Client: My target is a PTS EIIA type-4 domain-containing protein from unclassified candidate division KSB1: MIGGIVVTHGPIASAAIEAAETILGETKNIHPVTTTNSSLKSVIQELEDIISRNNRDQGLIIMVSLKGGTCWNSAVSVARQHKNVEVVSGVNLPMIISFLTKRDVLPLGELAETIRNNGIRGIDRA

The starting nanobody is: QVQLVESGGSLVQPGGSLRLSCAASGRTSNLYYVGWFRQAPGKEREFVAAIRWFSGRTNYADSAKGRFTLSRDNTKNTVYLQMNSLKPDDTAVYYCAASFSSGKVSSEDYYDYWGQGTQVTVSS

Here is the predicted structure of the unmutated complex.
Amino acid sequence: MIGGIVVTHGPIASAAIEAAETILGETKNIHPVTTTNSSLKSVIQELEDIISRNNRDQGLIIMVSLKGGTCWNSAVSVARQHKNVEVVSGVNLPMIISFLTKRDVLPLGELAETIRNNGIRGIDRA
Amino acid sequence: QVQLVESGGSLVQPGGSLRLSCAASGRTSNLYYVGWFRQAPGKEREFVAAIRWFSGRTNYADSAKGRFTLSRDNTKNTVYLQMNSLKPDDTAVYYCAASFSSGKVSSEDYYDYWGQGTQVTVSS
């Protein structure tokens, strides 16, 4: 099972995963991480700890809120040192739902591109 | 990593009440669930209750519903299990457990971090 990490400021990661569970039911192997009051080094260490506990699986996708800053920099830094880690920015509820519904049927690289595209497709103006 | 320390276990009479505490320290901001399990002598460890760390949403085992209340003090990183109408069947070592990911709250294999346990004895 491909694992997920959602990295945001404040409570957004935990709240977004819970919202996805309201829609999909019980989920597994997705981790909220907040950068609030955390250094770059501290966030990198938390991501490394999650990866080490899941590295025997089919890989991980780190979904970050903003491109740039601590969320992005920590995720990219960690992903460069592990061969089965992808990073996607601009996390939203459509992206998380796409991740949770497609992670068992797509390989890691295809999954990362698919959730990116579905996150974008979920954004519109009436 | 997180460390969990239970307290509040004691001897009480049937029908009595007891409040257990689980104090969490370390990397607590990313906790997903904190749960309570119990193990009676000669029995397998069983799920009692769990709380979503950030939202405060609770889940109870059938044996706990209506008698036990799980709550969290956000300012102290502490979870409380209020146990009312205690029965001899509630005699057990109570364990606090935590996980940093989503998963099945009633499964002990889901939780990665455990406290040392606190003894609750309900007898005449």
């Amino acid at each position: 099972m491909i694992g997920g990490i959602v990295v945001t400021h404040g409570p957004i990661a935990s709240a977004a995963i819970e919202a996805a569970e309201t829609i999909l039911g019980e989920t597994k192997n997705i981790h909220p991480v907040t950068t609030t009051n955390s250094s770059l080094k501290s966030v990198i260490q938390e991501l490394e700890d999650i990866i080490s506990r899941n590295n025997r699986d089919q890989g991980l996708i780190i979904m970050v809120s903003l491109k740039g800053g601590t969320c992005w920099n920590s995720a990219v830094s960690v992903a460069r040192q592990h061969k089965n880690v992808e990073v996607v920015s601009g996390v939203n509820l459509p992206m998380i739902i796409s991740f949770l519904t497609k992670r068992d049927v797509l390989p890691l690289g295809e999954l990362a591109e698919t959730i990116r595209n579905n996150g974008i497709r979920g954004i519109d103006r009436a | 990593q997180v460390q969990l320390v239970e307290s509040g276990g004691s001897l009480v009479q049937p029908g009595g009440s007891l409040r257990l505490s689980c104090a969490a320290s370390g990397r607590t901001s990313n906790l997903y669930y904190v749960g309570w399990f119990r193990q009676a002598p000669g029995k397998e460890r069983e799920f009692v209750a769990a709380i979503r760390w950030f939202s405060g949403r609770t889940n109870y085992a059938d044996s706990a519903k209506g008698r036990f209340t799980l709550s969290r003090d956000n300012t102290k990183n502490t979870v409380y299990l209020q146990m009312n109408s205690l029965k001899p069947d509630d005699t057990a070592v109570y364990y606090c457990a935590a996980s940093f990911s989503s998963g099945k709250v009633s499964s002990e294999d889901y939780y990665d971090y455990w406290g040392q346990g606190t003894q609750v004895t309900v007898s005449s």

How does it sit?

Consultant: All structures and binding outcomes here are computed, not measured. Numbering is sequential along each chain.

In CDR3, Ser102 and Gly103 pair their backbone with the target's Thr27, Asn29 and Ile30, where a loop becomes a strand. In CDR1, Tyr32 lies against target Ile17, Glu21 and Pro32, while the binder's Arg27 and Asn30 reach target Glu46. In CDR2, Arg52 and Ser55 meet target Glu18, and Phe54 rests on target Pro11 and Ser14.

Client: What would you expect from Y32L with Y113F in the first round?

Consultant: Expect weaker binding, likely. Leucine keeps packing on target Ile17 and Pro32 but cannot replace the tyrosine's hydrogen bond to Glu21. Binder position 113 loses only a glancing contact with target Arg53. That suggests Y32L is the costlier mutation, though neither is isolated. The starting design remains the parent, on which new mutations are made.

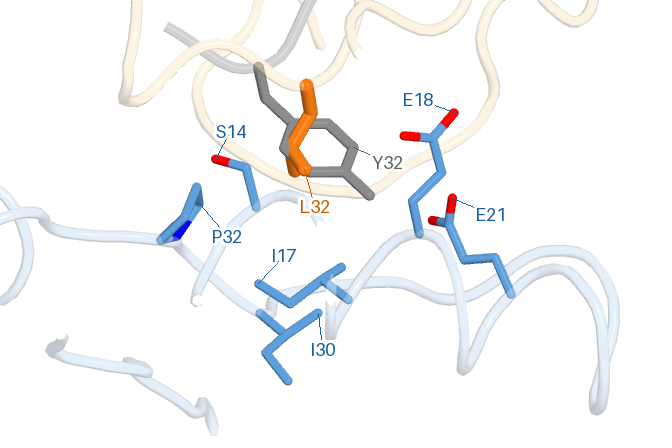
Y32L near target Ile17, Glu21 and Pro32, with the old side chain gray, the new one orange and target residues blue. Here and below, any dashes link polar atoms that lie close in one sampled model; the discussion ignores those that don't recur across predictions.

Client: Judge F100K: does binding drop?

Consultant: No, predicted binding climbs. The phenylalanine only grazes the target, whereas lysine packs against target Glu46 and forms a salt bridge with it. Matching that acid plausibly outweighs the lost bridge between binder Asp112 and target Arg53. F100K joins the parent.

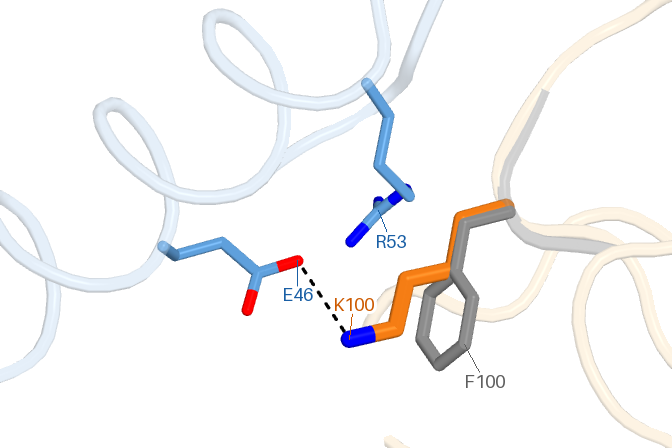
F100K beside target Glu46 and Arg53.

Client: True or false: Y32R with K104Y makes a weaker binder.

Consultant: True, it is predicted to be far weaker. In the parent, Tyr32 packs on the target and hydrogen-bonds to its Glu21, while Lys104 rests on target Glu26. The variant has no reliable placement, so I cannot describe new contacts or divide the blame. Neither mutation is kept.

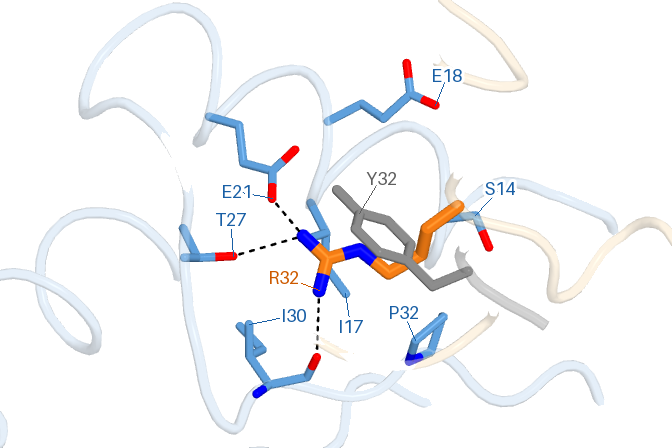
Y32R among target Ile17, Glu18, Glu21 and Pro32.

Client: Is S102G a poorer binder than the parent?

Consultant: Yes, far poorer in the prediction. The serine side chain hydrogen-bonds to target Thr27 and the backbone of Lys28, Asn29 and Ile30. Glycine retains only a backbone bond to target Ile30. Losing the hydroxyl and gaining flexibility probably unfastens this part of CDR3. Serine stays.

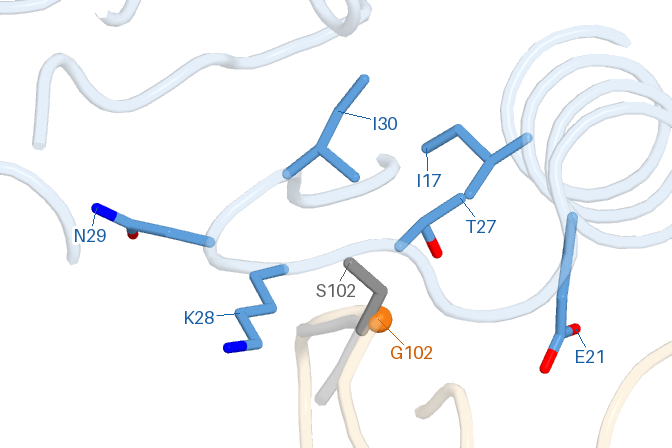
S102G alongside target Thr27, Lys28, Asn29 and Ile30.

Client: In the model, does F54L tighten or loosen the complex?

Consultant: Neither; the modelled complex is about as tight. Leucine covers target Pro11 and Ser14 as phenylalanine does, and also reaches Ala15. An aromatic ring seems unnecessary here, but the parent is unchanged.

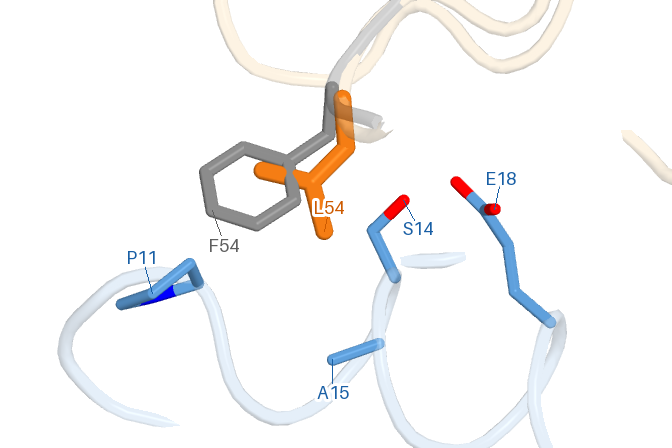
F54L near target Pro11, Ser14 and Ala15.

Client: For my report, what is the expected effect of S101D with G103L?

Consultant: They are expected to diminish binding greatly. The parent's Ser101 packs on target His31, and its Gly103 bonds backbone to backbone with target Thr27. Added charge and bulk around binder Ser102 may disrupt that close pairing, but the variant's position is too uncertain to tell. Both are dropped.

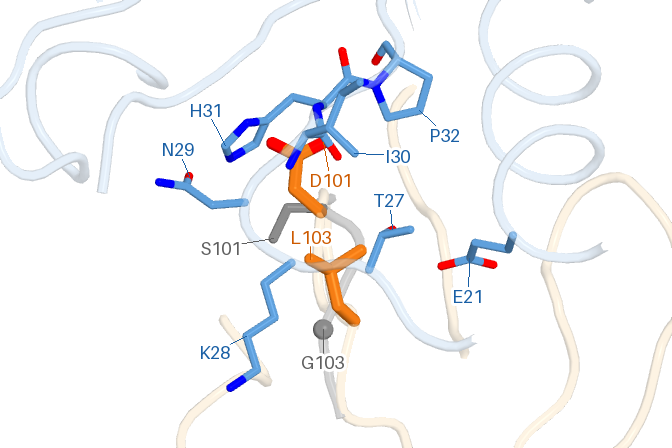
S101D and G103L laid onto the parent's pose, near target Thr27, Asn29 and His31.

Client: What would you expect from F54V with D109E?

Consultant: Expect stronger binding, probably. Valine keeps the contact with target Ser14 and gives up Pro11, while neither acid at binder position 109 touches the target steadily. Elsewhere, binder Tyr32, Lys104 and Tyr110 gain hydrogen bonds to the target's Glu18 backbone, Glu26 and Lys28, respectively. The loops may settle better, though neither mutation can take the credit alone. Both enter the parent.

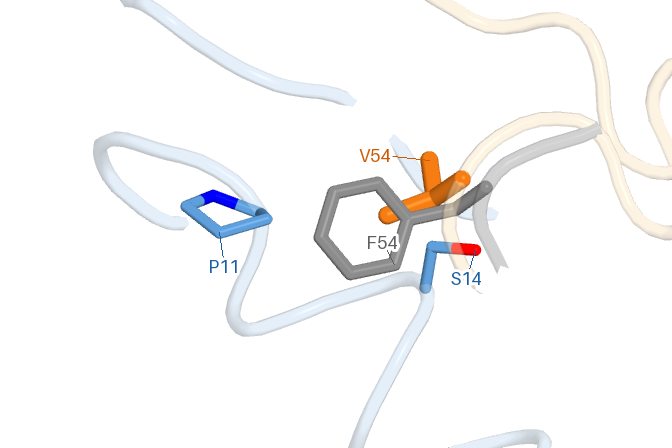
F54V beside target Pro11 and Ser14.

Client: Judge Y32N: does binding drop?

Consultant: Yes, predicted binding drops sharply. Asparagine still touches target Pro32 but loses the packing on Ile17 and Glu21 and the hydrogen bonds to Glu21 and the Glu18 backbone. Polarity alone seems insufficient without tyrosine's reach and broad ring. The parent keeps Tyr32.

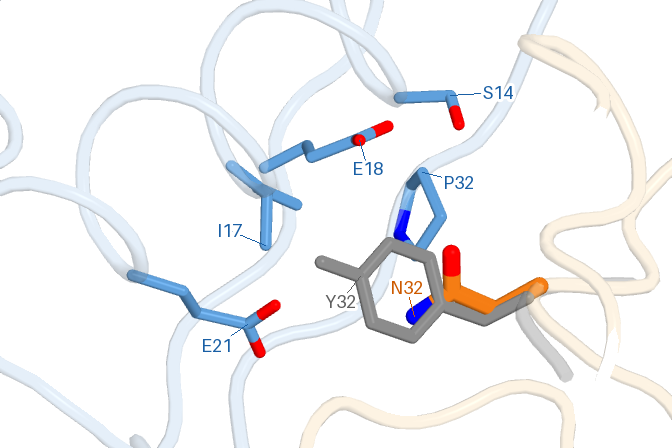
Y32N with target Ile17, Glu18, Glu21 and Pro32.

Client: True or false: R52N weakens binding.

Consultant: False, it is predicted to strengthen it. In this parent, Arg52 packs on target Glu18 and forms a salt bridge with Glu21; asparagine merely brushes target Ser14 and Glu18. Binder Lys104 and Tyr110 also lose their recently gained hydrogen bonds, so the contacts do not explain the improvement. R52N is carried forward.

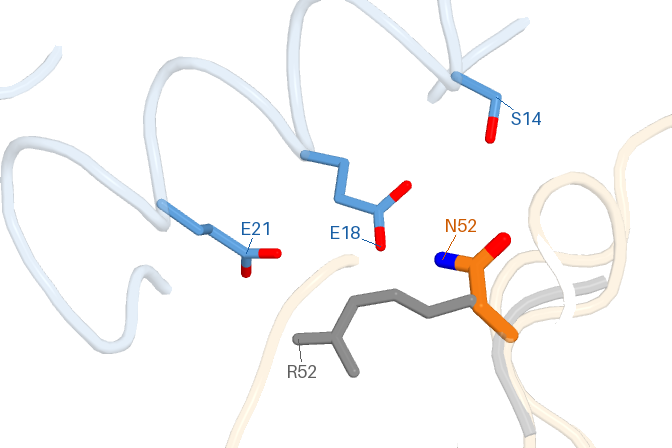
R52N facing target Ser14, Glu18 and Glu21.

Client: Is N52F a poorer binder than this new parent?

Consultant: No, it is predicted to be about equivalent. Phenylalanine packs on target Glu18, which asparagine hardly reaches, and binder Tyr110 regains its hold on target Lys28. The extra contacts bring no clear benefit, so asparagine stays.

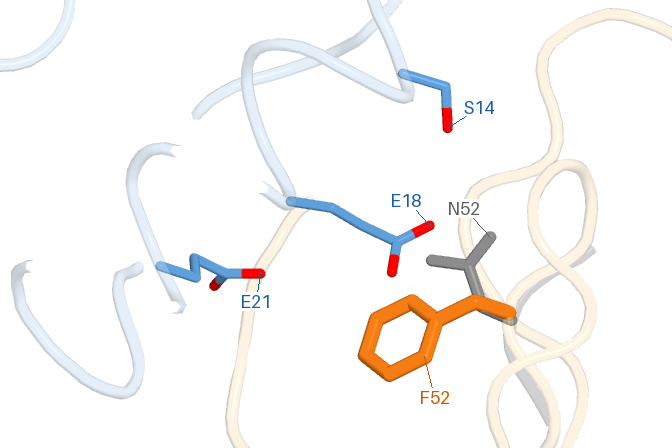
N52F facing target Ser14, Glu18 and Glu21.

Client: Does G103T tighten or loosen the complex?

Consultant: It loosens the modelled complex greatly. The backbone bond to target Thr27 survives, but binder Gln1 and Tyr32 lose hydrogen bonds to target Asp49 and the Glu18 backbone, and binder Lys100 comes near the like-charged target Arg53. Glycine may allow a loop shape that branched threonine resists, with effects across the interface. The parent keeps glycine.

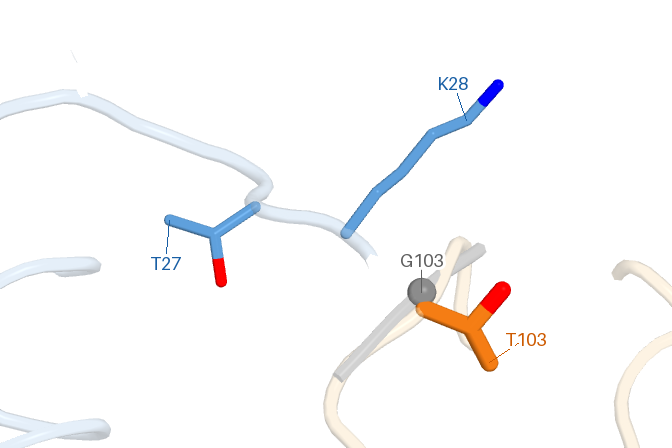
G103T beside target Thr27 and Lys28.

Client: Briefly, what is the expected effect of V54S with S102N?

Consultant: They are expected to diminish binding severely. The parent's Val54 packs on target Ser14, and its Ser102 bonds along target Thr27 through Ile30; the variant yields no trustworthy arrangement. Given the S102G round, I suspect asparagine cannot reproduce serine's close fit, though V54S may contribute. Neither is kept.

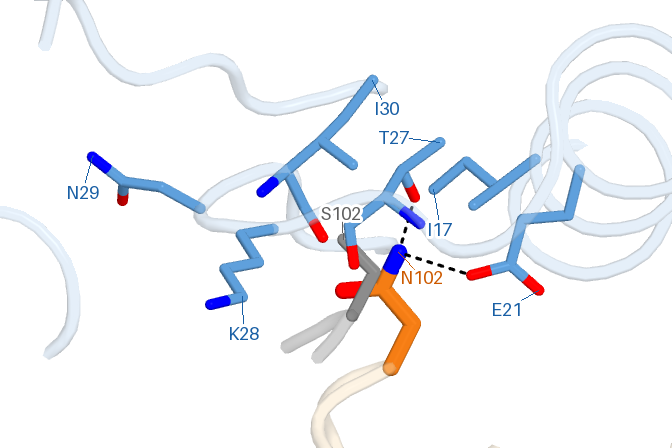
S102N alongside target Thr27, Lys28, Asn29 and Ile30.

Client: What would you expect from R57G with G103K?

Consultant: Expect much weaker binding, likely. The parent's Arg57 only skims target Glu18 and Thr22, whereas its Gly103 pairs with target Thr27. The variant cannot be placed with confidence. Losing that glycine is a plausible cause, consistent with G103T, but this round does not separate the mutations. The parent stands.

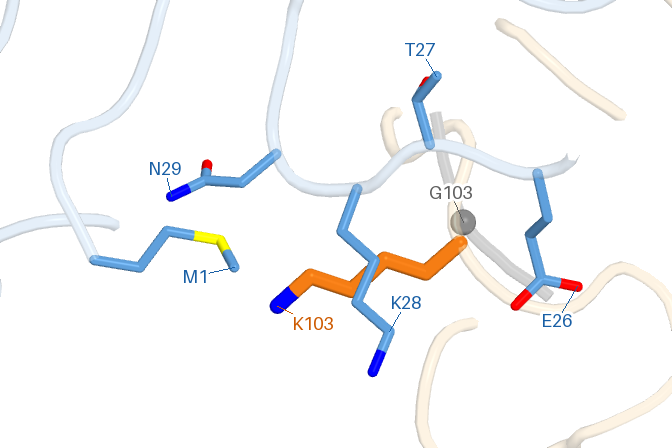
G103K laid onto the parent's pose, near target Glu26, Thr27 and Lys28.

Client: Judge N30Y with K100G: does binding drop?

Consultant: Yes, it drops steeply in the prediction. Tyrosine still packs on target Val33 and Glu46 but loses asparagine's hydrogen bonds to Glu46 and the Thr34 backbone. Glycine removes the lysine's salt bridge to that same glutamate. Either loss could matter, and both mutations are discarded.

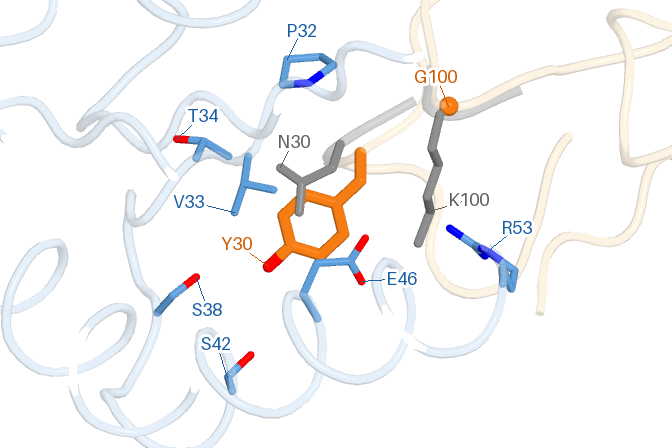
N30Y and K100G around target Val33, Thr34 and Glu46.

Client: True or false: N30L with R57Y makes a weaker binder.

Consultant: True, its computed binding is far weaker. Leucine resembles asparagine in size, but its side chain cannot hydrogen-bond to target Thr34 or Glu46. That may matter more than replacing the binder's peripheral Arg57, though there is no dependable pose to check. Neither is adopted.

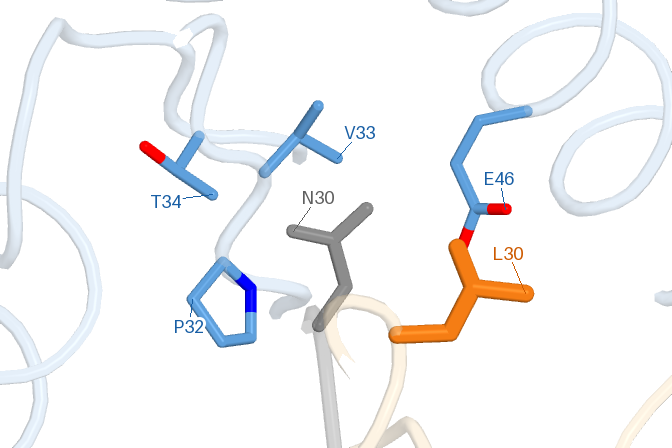
N30L laid onto the parent's pose, near target Val33, Thr34 and Glu46.

Client: Is N30Y alone a poorer binder than the parent?

Consultant: Yes, it is predicted to be far poorer, even with binder Lys100 intact. Tyrosine finds a hydrogen bond to target Ser42 but forfeits those to Glu46 and the Thr34 backbone. The short amide's particular bonds apparently matter more than bulk or a substitute bond. Asparagine stays.

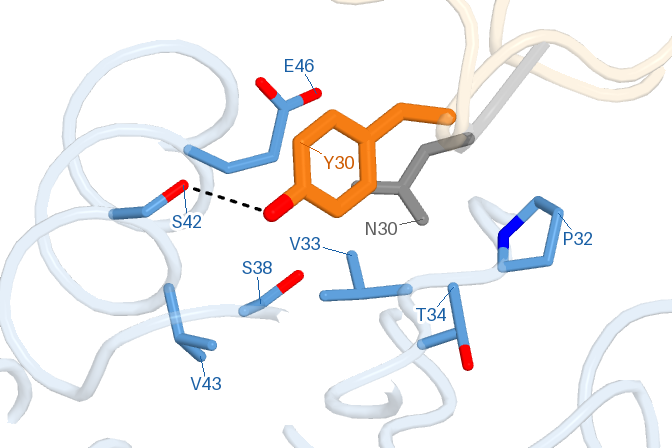
N30Y among target Val33, Thr34, Ser42 and Glu46.

Client: Does R27T tighten or loosen the complex?

Consultant: Neither; modelled binding barely shifts. The parent's Arg27 packs on target Gln45 and forms a salt bridge with Asp49. Threonine only grazes target Glu46, while binder Tyr113 gains packing on target Arg53. That bridge appears dispensable, but the parent is retained.

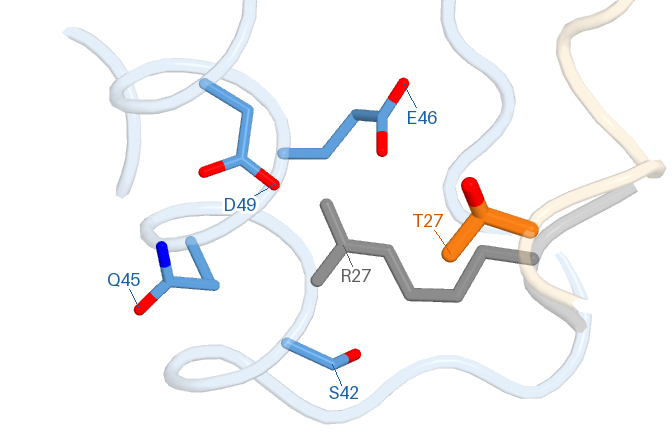
R27T near target Gln45, Glu46 and Asp49.

Client: Which design is best overall?

Consultant: The one carrying R52N, F54V, F100K and D109E. It is predicted to bind far better than the start, with a confidently modelled interface: QVQLVESGGSLVQPGGSLRLSCAASGRTSNLYYVGWFRQAPGKEREFVAAINWVSGRTNYADSAKGRFTLSRDNTKNTVYLQMNSLKPDDTAVYYCAASKSSGKVSSEEYYDYWGQGTQVTVSS

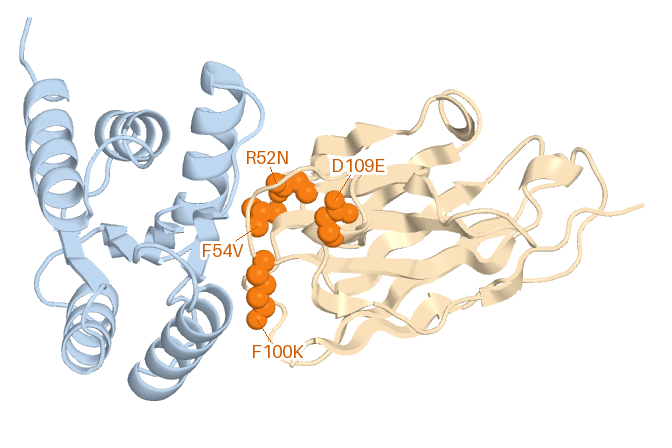
The whole final complex, with the target pale blue, the binder pale orange and side chains that differ from the start as orange spheres.

Client: What does this target want from a binder?

Consultant: The predictions favor a CDR3 lying closely along target Thr27 through Ile30, with a small hydroxyl at binder Ser102 and no side chain at Gly103. They favor binder Tyr32, whose ring packs on target Ile17 and Pro32 while its hydroxyl reaches Glu21. Around target Glu46, they favor a positive charge from binder Lys100 and a short amide from binder Asn30, which also holds the target's Thr34 backbone.

There is more freedom elsewhere on the binder. Position 54 accepts several hydrophobic side chains, position 52 does better with asparagine than arginine and about equally with phenylalanine, and position 27 can spare its charge.

The predictions argue against enlarging binder Gly103, replacing its Ser102 or Tyr32, or trading its Asn30 for a hydrophobic or bulky residue. Avoid judging by salt bridges alone, too: predicted binding improves when one forms at binder position 100, and also when one disappears at position 52.